Side-Chain Changes in a Minibinder Against a DUF222 Domain-Containing Protein

The target is a DUF222 domain-containing protein from Microbacteriaceae.

Target sequence: MTTPYEQEMLDKMDLLLGAVQLAYAEEIKTARADLRSDPVIAAILDTCEDWTASATVINEAVRVSESGKRTVQRRIADLIGKRALMSRGAGASMSYKSTGLL

Starting binder, the first parent: MRRAIARDISEIIDELIEEFRRRQRRHSPREVLKYFAEMLRYYEDFKENGNEDALRKFVRAVLEFREFLRDSSEEA

A model of the two together, with the target as the first chain:
């Protein structure tokens, strides 16, 4: 449980996100459109609006995009490298969430 | 302690918010988003658990972002 000071810090981070998004709105819009033109990437990002188990992300992306599992796994790694997706956990407990930046 | 750290970091975040609200685009969007994603990662970790290690990493990411913005002061 966070203290009032820590909650204030977290609230200000949300404000900073909004400020950055406004300052770079055109660049973000372009980058997001480029990324999501790949149906595998779009499926991954749509599945990961909240923390989602790796197996679930892979299975949904394979189903939606009709691509192979290895292709989906490569795209997940690419998105982590580009900071569009973040990961948490390890092995069976691995999960992913979209950063919301792209 | 943690309370003092959170207060100091909040003030730094206020400074950064004001910089971006002025819409002065002095830095590469790609690099800004890279640093910001790093802060988001540790922000999420700290929100989830509130542990000291996550807070320390978040603080480090905030300080690195500020330093990046100041270091590019070659534009000034």

Every structure, contact and outcome below comes from computer modelling, and no experiment has yet checked any of them.

The first round makes three changes in the binder's helix 1: Arg3Tyr, Asp14Glu and Ile17Tyr. In the parent, Arg3 lies against target Tyr5, Asp14 forms a salt bridge with target Lys12, and Ile17 packs against target Leu15 and Leu16. With Arg3Tyr, Asp14Glu and Ile17Tyr, the binder may well bind the target just as before, so the parent stays. Tyr3 touches target Thr3 as well as Tyr5, Glu14 keeps the salt bridge, and Tyr17 adds target Ala19. Meanwhile the binder's Phe20 loses target Ala23. The small gains and the loss may simply offset each other.

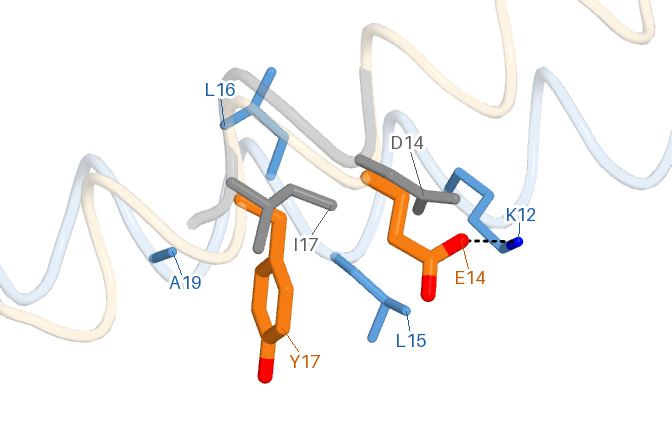
Close-up of Ile17Tyr and Asp14Glu with target Lys12, Leu15, Leu16 and Ala19; the old side chains are gray, the new ones orange and the target's residues blue. Here and below, any dashes link polar atoms that lie close in one sampled model; only those that persist from model to model count as bonds in the text.

The next round makes one change, Ser10Ile, also in helix 1. The side chain of Ser10 hydrogen-bonds to the backbone of target Met9 and rests on target Lys12. Annotation for Ser10Ile: predicted affinity-neutral. The parent stays. Ile10 gives up the hydrogen bond but reaches target Tyr5, Glu8, Met9 and Lys12. A likely reading is that wider nonpolar contact pays for the lost polar one.

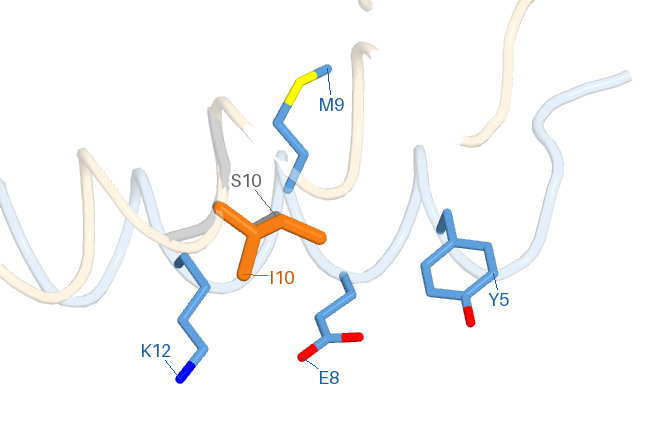
Close-up of Ser10Ile with target Tyr5, Glu8, Met9 and Lys12.

Now come Ala6Gln in helix 1 and Leu55Gln in helix 3. Ala6 packs against target Tyr5 and Glu6, and Leu55 against target Met9. Of the two, the parent and the Ala6Gln, Leu55Gln variant, the better predicted binder of the target is neither, and the parent stays. Gln6 keeps only Tyr5, Gln55 has no steady contact, and the binder's Arg2 loses its salt bridge with target Glu6. Against that, Ser10 gains hydrogen bonds with target Glu8 and Lys12, and the binder's Glu38 gains a salt bridge with target Arg83. These polar gains may compensate, but the contacts do not settle it.

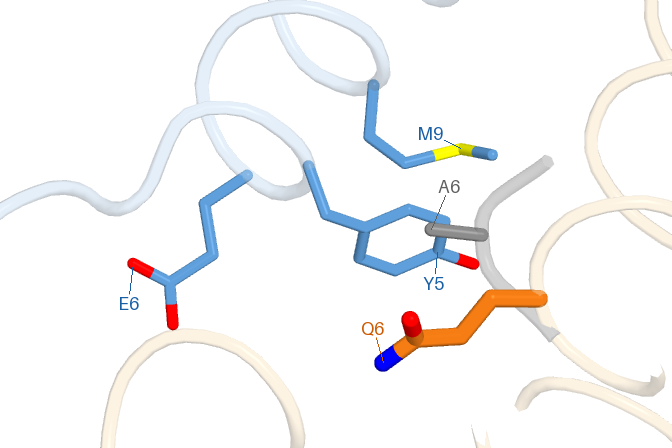
Close-up of Ala6Gln with target Tyr5, Glu6 and Met9.

This round brings Ser10Ile back and adds Phe36Tyr in helix 2 and Gly50Pro in a loop. Ser10 is as described before. Phe36 packs against target Met13, Leu16, Leu17, Val20 and Leu101, and Gly50 touches nothing steadily. With Ser10Ile, Phe36Tyr and Gly50Pro, the binder may well bind the target more avidly, and this variant becomes the parent. Ile10 makes the same contacts as when it was tried alone. Tyr36 lets go of Met13 and Leu16 but hydrogen-bonds with target Gln21, and Pro50 packs against target Met1 and Thr2. Since Ser10Ile alone looked neutral, the other two changes, or the combination, probably matter, but nothing here separates them.

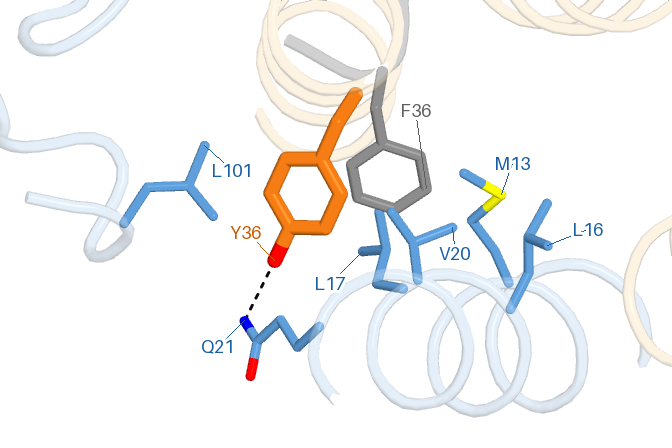
Close-up of Phe36Tyr with target Met13, Leu16, Leu17, Val20, Gln21 and Leu101.

Three changes follow: Arg3His and Phe20Met in helix 1, and Phe46Tyr in helix 2. Arg3 packs on target Tyr5; Phe20 on target Ala19, Val20 and Tyr24; Phe46 on target Thr2, Glu6, Met9 and Leu10. Annotation for Arg3His, Phe20Met and Phe46Tyr: predicted affinity-neutral. The parent stays. His3 touches target Thr3 instead of Tyr5, and Met20 loses Tyr24. Tyr46 loses Thr2 but gains a hydrogen bond with Glu6. Tyrosine keeps the aromatic ring at position 46, which may help explain why little changes.

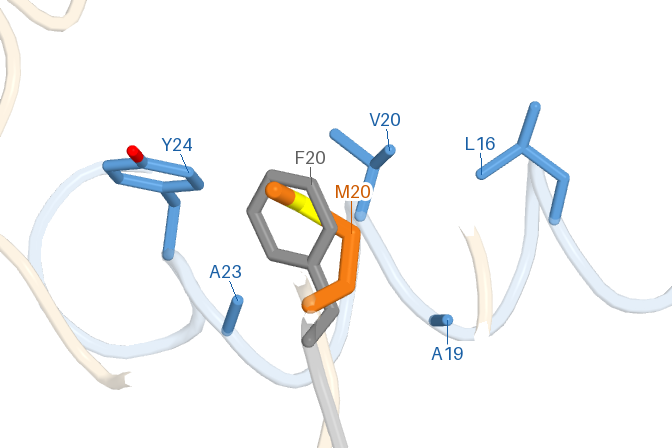
Close-up of Phe20Met with target Leu16, Ala19, Val20, Ala23 and Tyr24.

Charge is the subject of the next round, with Arg2Val in helix 1 and Glu44Arg in helix 2. Arg2 forms a salt bridge with target Glu6 and hydrogen-bonds to the backbone of target Met1. Glu44 forms a salt bridge with target Lys97. Of the two, the parent and the Arg2Val, Glu44Arg variant, the better binder is predicted to be the parent, by a wide margin, and it stays. Val2 has no steady contact. Arg44 hydrogen-bonds to the backbone of target Ser98 and Thr99, but it sits close to Lys97, which carries the same charge. Losing two salt bridges and gaining a repulsion is the probable cause, though the two changes cannot be ranked.

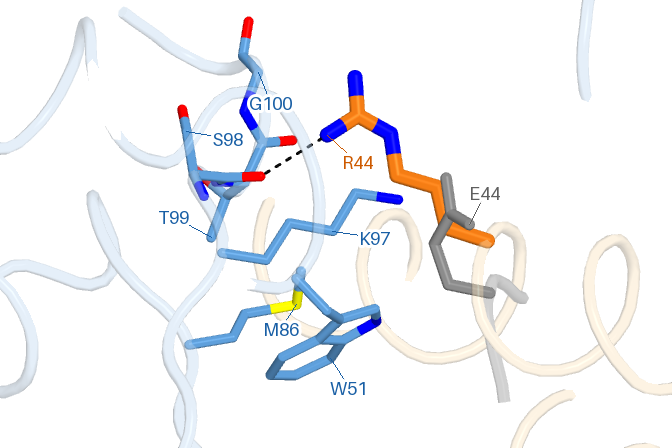
Close-up of Glu44Arg with target Trp51, Met86, Lys97, Ser98, Thr99 and Gly100.

Next are Leu16Val in helix 1 and Glu48Lys in helix 2. The binder's Leu16 packs against the target's own Leu16, and Glu48 forms a salt bridge with target Arg88. With Leu16Val and Glu48Lys, the binder may well bind the target far less avidly, so the parent stays. Val16 still meets target Leu16, while Lys48 lies near Arg88 with a like charge. The repulsion is the more obvious suspect, but the smaller side chain at position 16 may contribute.

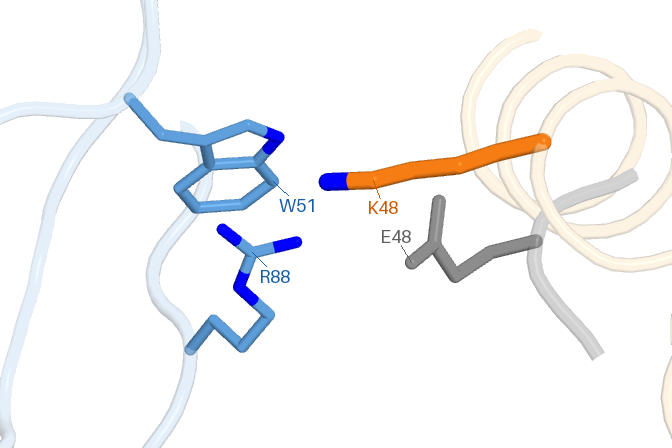
Close-up of Glu48Lys with target Trp51 and Arg88.

The following round makes Pro29Leu and Lys47Arg, both in helix 2. Pro29 packs against target Tyr24 and Glu27, and Lys47 against target Leu10. Annotation for Pro29Leu and Lys47Arg: predicted affinity-enhancing. This variant becomes the parent. Leu29 keeps both neighbors and adds target Ile28, while Arg47 still rests on Leu10. Elsewhere, Glu44 gains a hydrogen bond with target Trp51. The extra nonpolar contact of leucine is a plausible source of the gain, but the two changes are not tested apart.

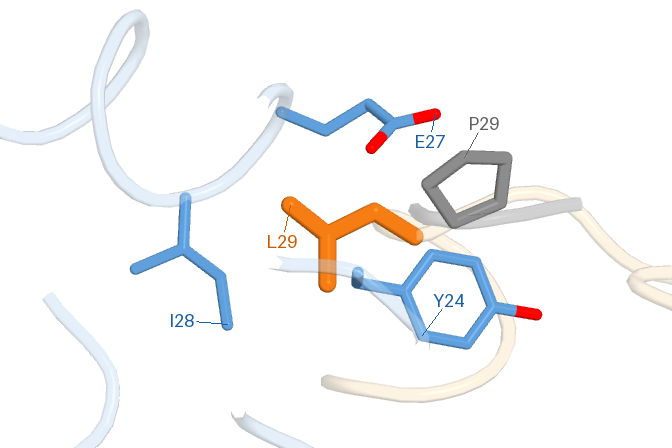
Close-up of Pro29Leu with target Tyr24, Glu27 and Ile28.

Helix 1 now takes Arg3Glu and Phe20Leu. In this parent Arg3 has no steady contact, and Phe20 packs against target Leu16, Ala19, Val20, Ala23 and Tyr24. Of the two, the parent and the Arg3Glu, Phe20Leu variant, the better binder is predicted to be the variant, which becomes the parent. Glu3 hydrogen-bonds with target Thr3 and to the backbone of target Tyr5. Leu20 keeps only Ala19 and Val20, though the binder's Phe65 now reaches Val20. The new polar contacts at position 3 may outweigh the contacts lost at position 20, but the credit remains shared.

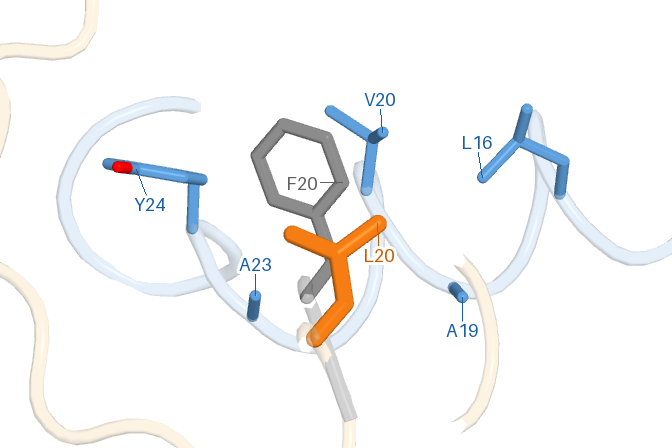
Close-up of Phe20Leu with target Leu16, Ala19, Val20, Ala23 and Tyr24.

The next round reverses one of those changes with Leu20Phe and adds Ala37Val and Glu44Ala in helix 2. Leu20 packs against target Ala19 and Val20, Ala37 against target Arg83, and Glu44 holds its salt bridge with target Lys97. With Leu20Phe, Ala37Val and Glu44Ala, the binder may well bind the target less avidly, and the parent stays. Phe20 recovers Leu16, Ala23 and Tyr24, and Val37 adds target Thr99, yet Ala44 makes only faint contact with target Trp51 and Arg88. The missing salt bridge is a reasonable explanation, though not an isolated one.

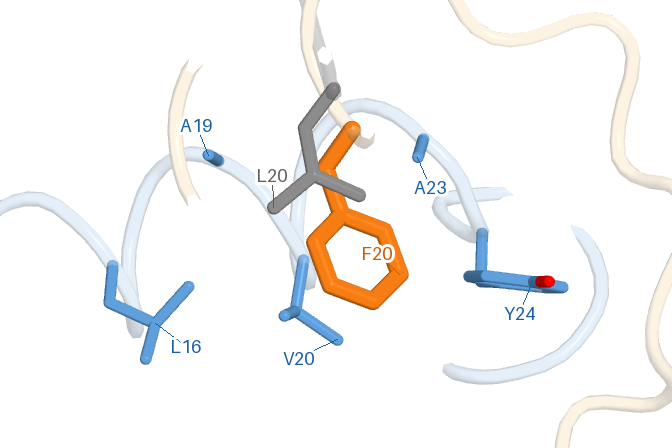
Close-up of Leu20Phe with target Leu16, Ala19, Val20, Ala23 and Tyr24.

Three more changes come together: Ala6His in helix 1, and Arg41Glu and Tyr43Leu in helix 2. Ala6 packs against target Tyr5, Glu6 and Met9. Arg41 lies on target Trp51 and Arg88 and hydrogen-bonds to the backbone of target Ser87. Tyr43 packs against target Leu10 and Met13 and hydrogen-bonds with target Asp14. Annotation for Ala6His, Arg41Glu and Tyr43Leu: predicted to be strongly affinity-reducing. The parent stays. His6 loses Glu6. Glu41 gains a salt bridge with target Arg83 but gives up its earlier contacts, and Leu43 cannot replace the hydrogen bond with Asp14. Several polar contacts vanish at once, so the drop is likely a shared effect.

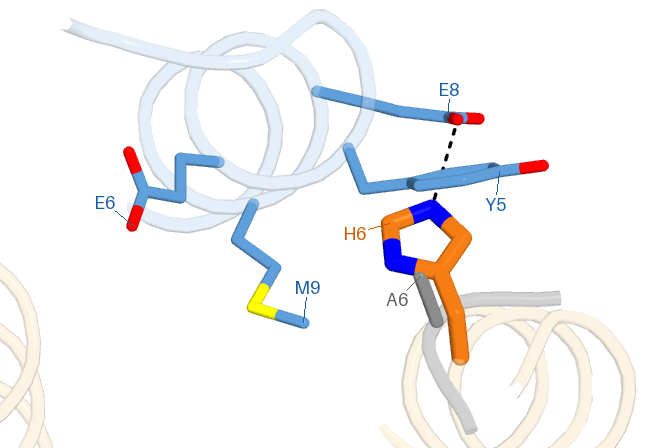
Close-up of Ala6His with target Tyr5, Glu6, Glu8 and Met9.

Position 41 is changed again, with Arg41Tyr, alongside Phe58Tyr in helix 3. Arg41 has the contacts just described, and Phe58 packs against target Met9 and Met13. Of the two, the parent and the Arg41Tyr, Phe58Tyr variant, the better predicted binder is neither, and the parent stays. Tyr41 loses the hydrogen bond to Ser87 but adds target Met86 to Trp51 and Arg88, and Tyr58 keeps both methionines. Aromatic contact at position 41 may make up for the lost hydrogen bond.

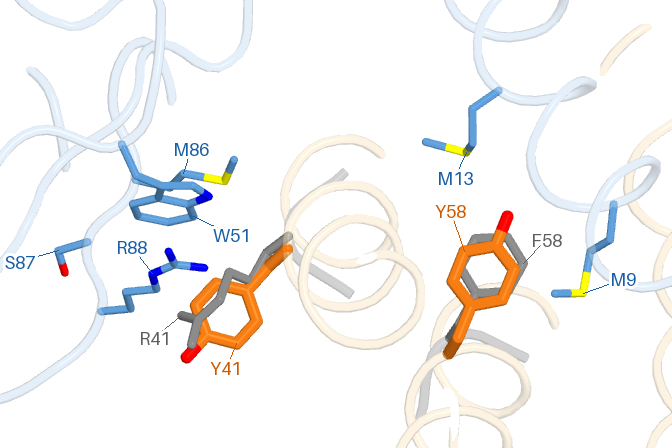
Close-up of Arg41Tyr and Phe58Tyr with target Met9, Met13, Trp51, Met86, Ser87 and Arg88.

A single change follows at the same position, Arg41Phe, starting from the same Arg41 and its same contacts. With Arg41Phe, the binder may well bind the target more avidly, and this variant becomes the parent. Phe41 packs against target Trp51, Met86 and Arg88, without the hydrogen bond to Ser87. A nonpolar ring plausibly suits Trp51 and Met86. Tyr41 touches the same three residues, however, so these contacts do not explain why the two rounds differ.

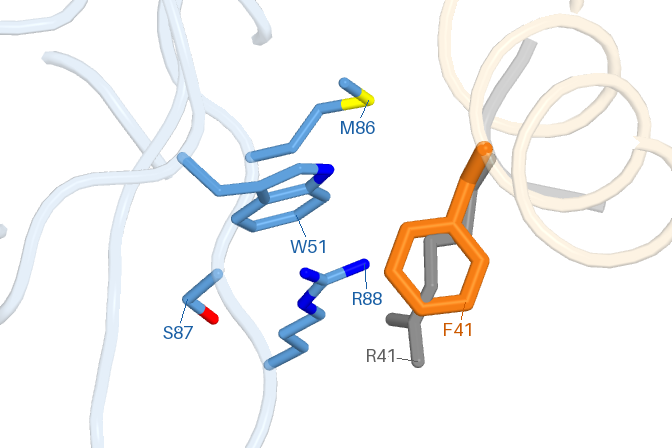
Close-up of Arg41Phe with target Trp51, Met86, Ser87 and Arg88.

Two helix 2 side chains are now made smaller, by Leu40Ala and Phe46Val. Leu40 packs against target Met86 and Thr99, and Phe46 against target Thr2, Glu6, Met9 and Leu10. Annotation for Leu40Ala and Phe46Val: predicted to be strongly affinity-reducing. The parent stays. Ala40 only grazes its two neighbors, and Val46 keeps Leu10 alone. Loss of nonpolar contact at both positions is the likely reason.

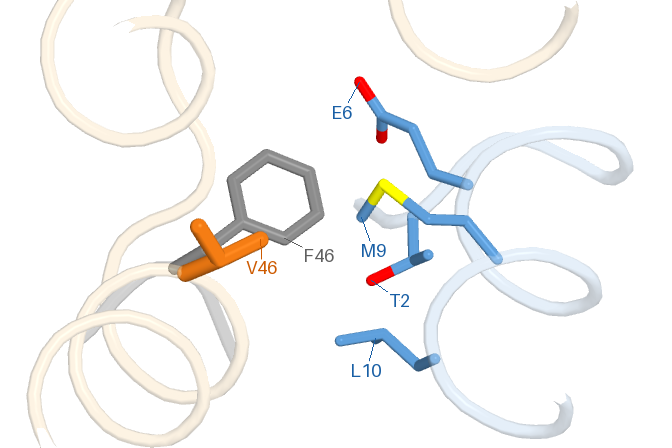
Close-up of Phe46Val with target Thr2, Glu6, Met9 and Leu10.

Phe46Val returns, this time with Ser28Thr in a loop. Phe46 has the same four neighbors, and Ser28 has slight contact with target Tyr24. Of the two, the parent and the Ser28Thr, Phe46Val variant, the better binder is predicted to be the parent, which stays. Thr28 behaves much like Ser28, while Val46 has only faint contact with Met9 and Leu10. The smaller side chain at position 46 is therefore the likelier cause, although Glu44 also loses its hydrogen bond with target Trp51.

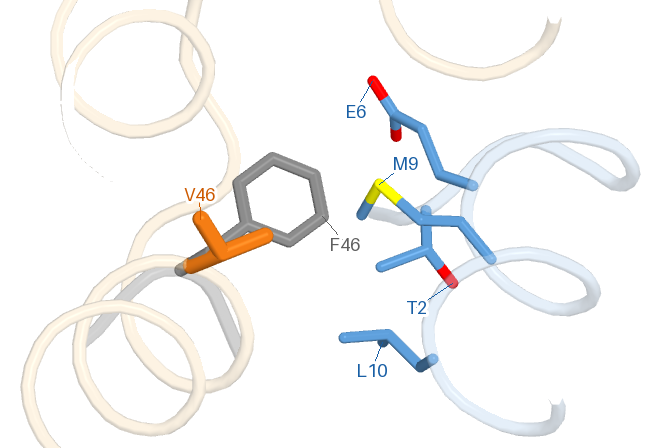
Close-up of Phe46Val with target Thr2, Glu6, Met9 and Leu10.

Another round combines Lys34Pro and Glu44Asp in helix 2 with Val62Leu in helix 3. Lys34 packs against target Arg83. Glu44 hydrogen-bonds with target Trp51 and forms its salt bridge with Lys97, and Val62 sits loosely near target Met13. With Lys34Pro, Glu44Asp and Val62Leu, the binder may well bind the target just as before, so the parent stays. Pro34 still meets Arg83, and Leu62 adds light contact with target Leu16. Asp44 loses Trp51 but keeps the salt bridge, and that retained charge pairing may be what matters most there.

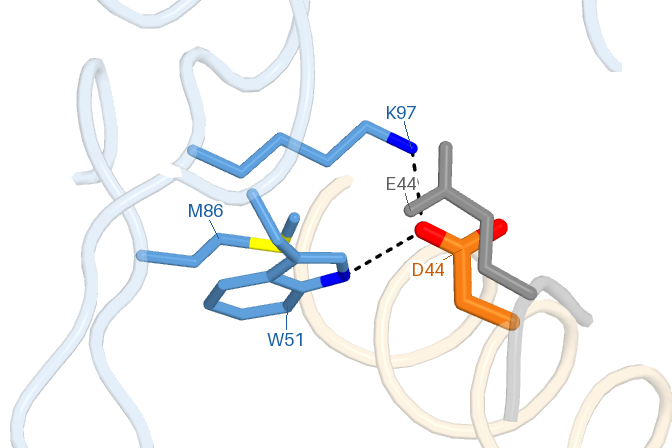
Close-up of Glu44Asp with target Trp51, Met86 and Lys97.

That was the last round. The overall best is the parent created by Arg41Phe, which also carries Arg3Glu, Ser10Ile, Phe20Leu, Pro29Leu, Phe36Tyr, Lys47Arg and Gly50Pro. It is predicted to bind far more strongly than the starting binder.

Final binder: MREAIARDIIEIIDELIEELRRRQRRHSLREVLKYYAEMLFYYEDFRENPNEDALRKFVRAVLEFREFLRDSSEEA

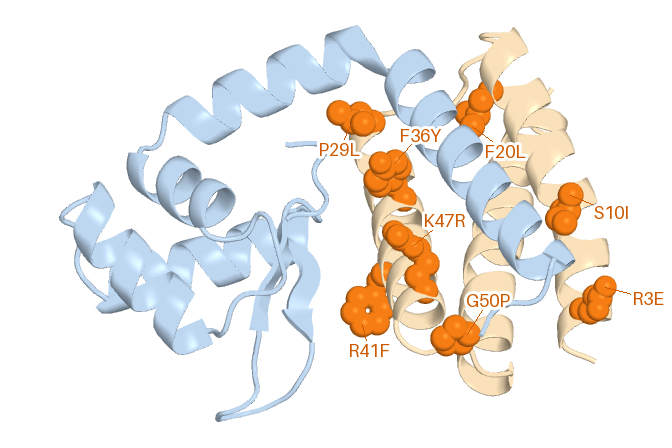
The whole final complex, with the target pale blue, the binder pale orange, and the side chains that differ from the start shown as orange spheres.

What does this target want from a binder? The predictions favor charges that answer its own. Negative side chains suit position 44, facing target Lys97, and position 48, facing Arg88. At 44, aspartate is tolerated, while arginine and alanine both appear in weaker variants. Position 2 seems to want a positive side chain, opposite target Glu6. Avoid placing like charges near Lys97 or Arg88.

Between the charges, the predictions favor nonpolar bulk. Position 46 calls for an aromatic ring against Met9 and Leu10, since valine accompanies both losses there, while tyrosine is tolerated. Leucine at 40 also looks worth keeping. Phenylalanine at 41 has the clearest support, because it was tested alone. Isoleucine is acceptable at 10, and leucine at 29 is promising.

Some positions appear to want polarity as well. Tyrosine at 43 and 36 combines a ring with a hydrogen bond, to Asp14 and Gln21 respectively, and glutamate at 3 reaches Thr3 and Tyr5. At 20, leucine appears in the better variants, even though phenylalanine touches more, so counting contacts is not enough. Most of these preferences come from changes made together, and testing them singly would be the natural next step.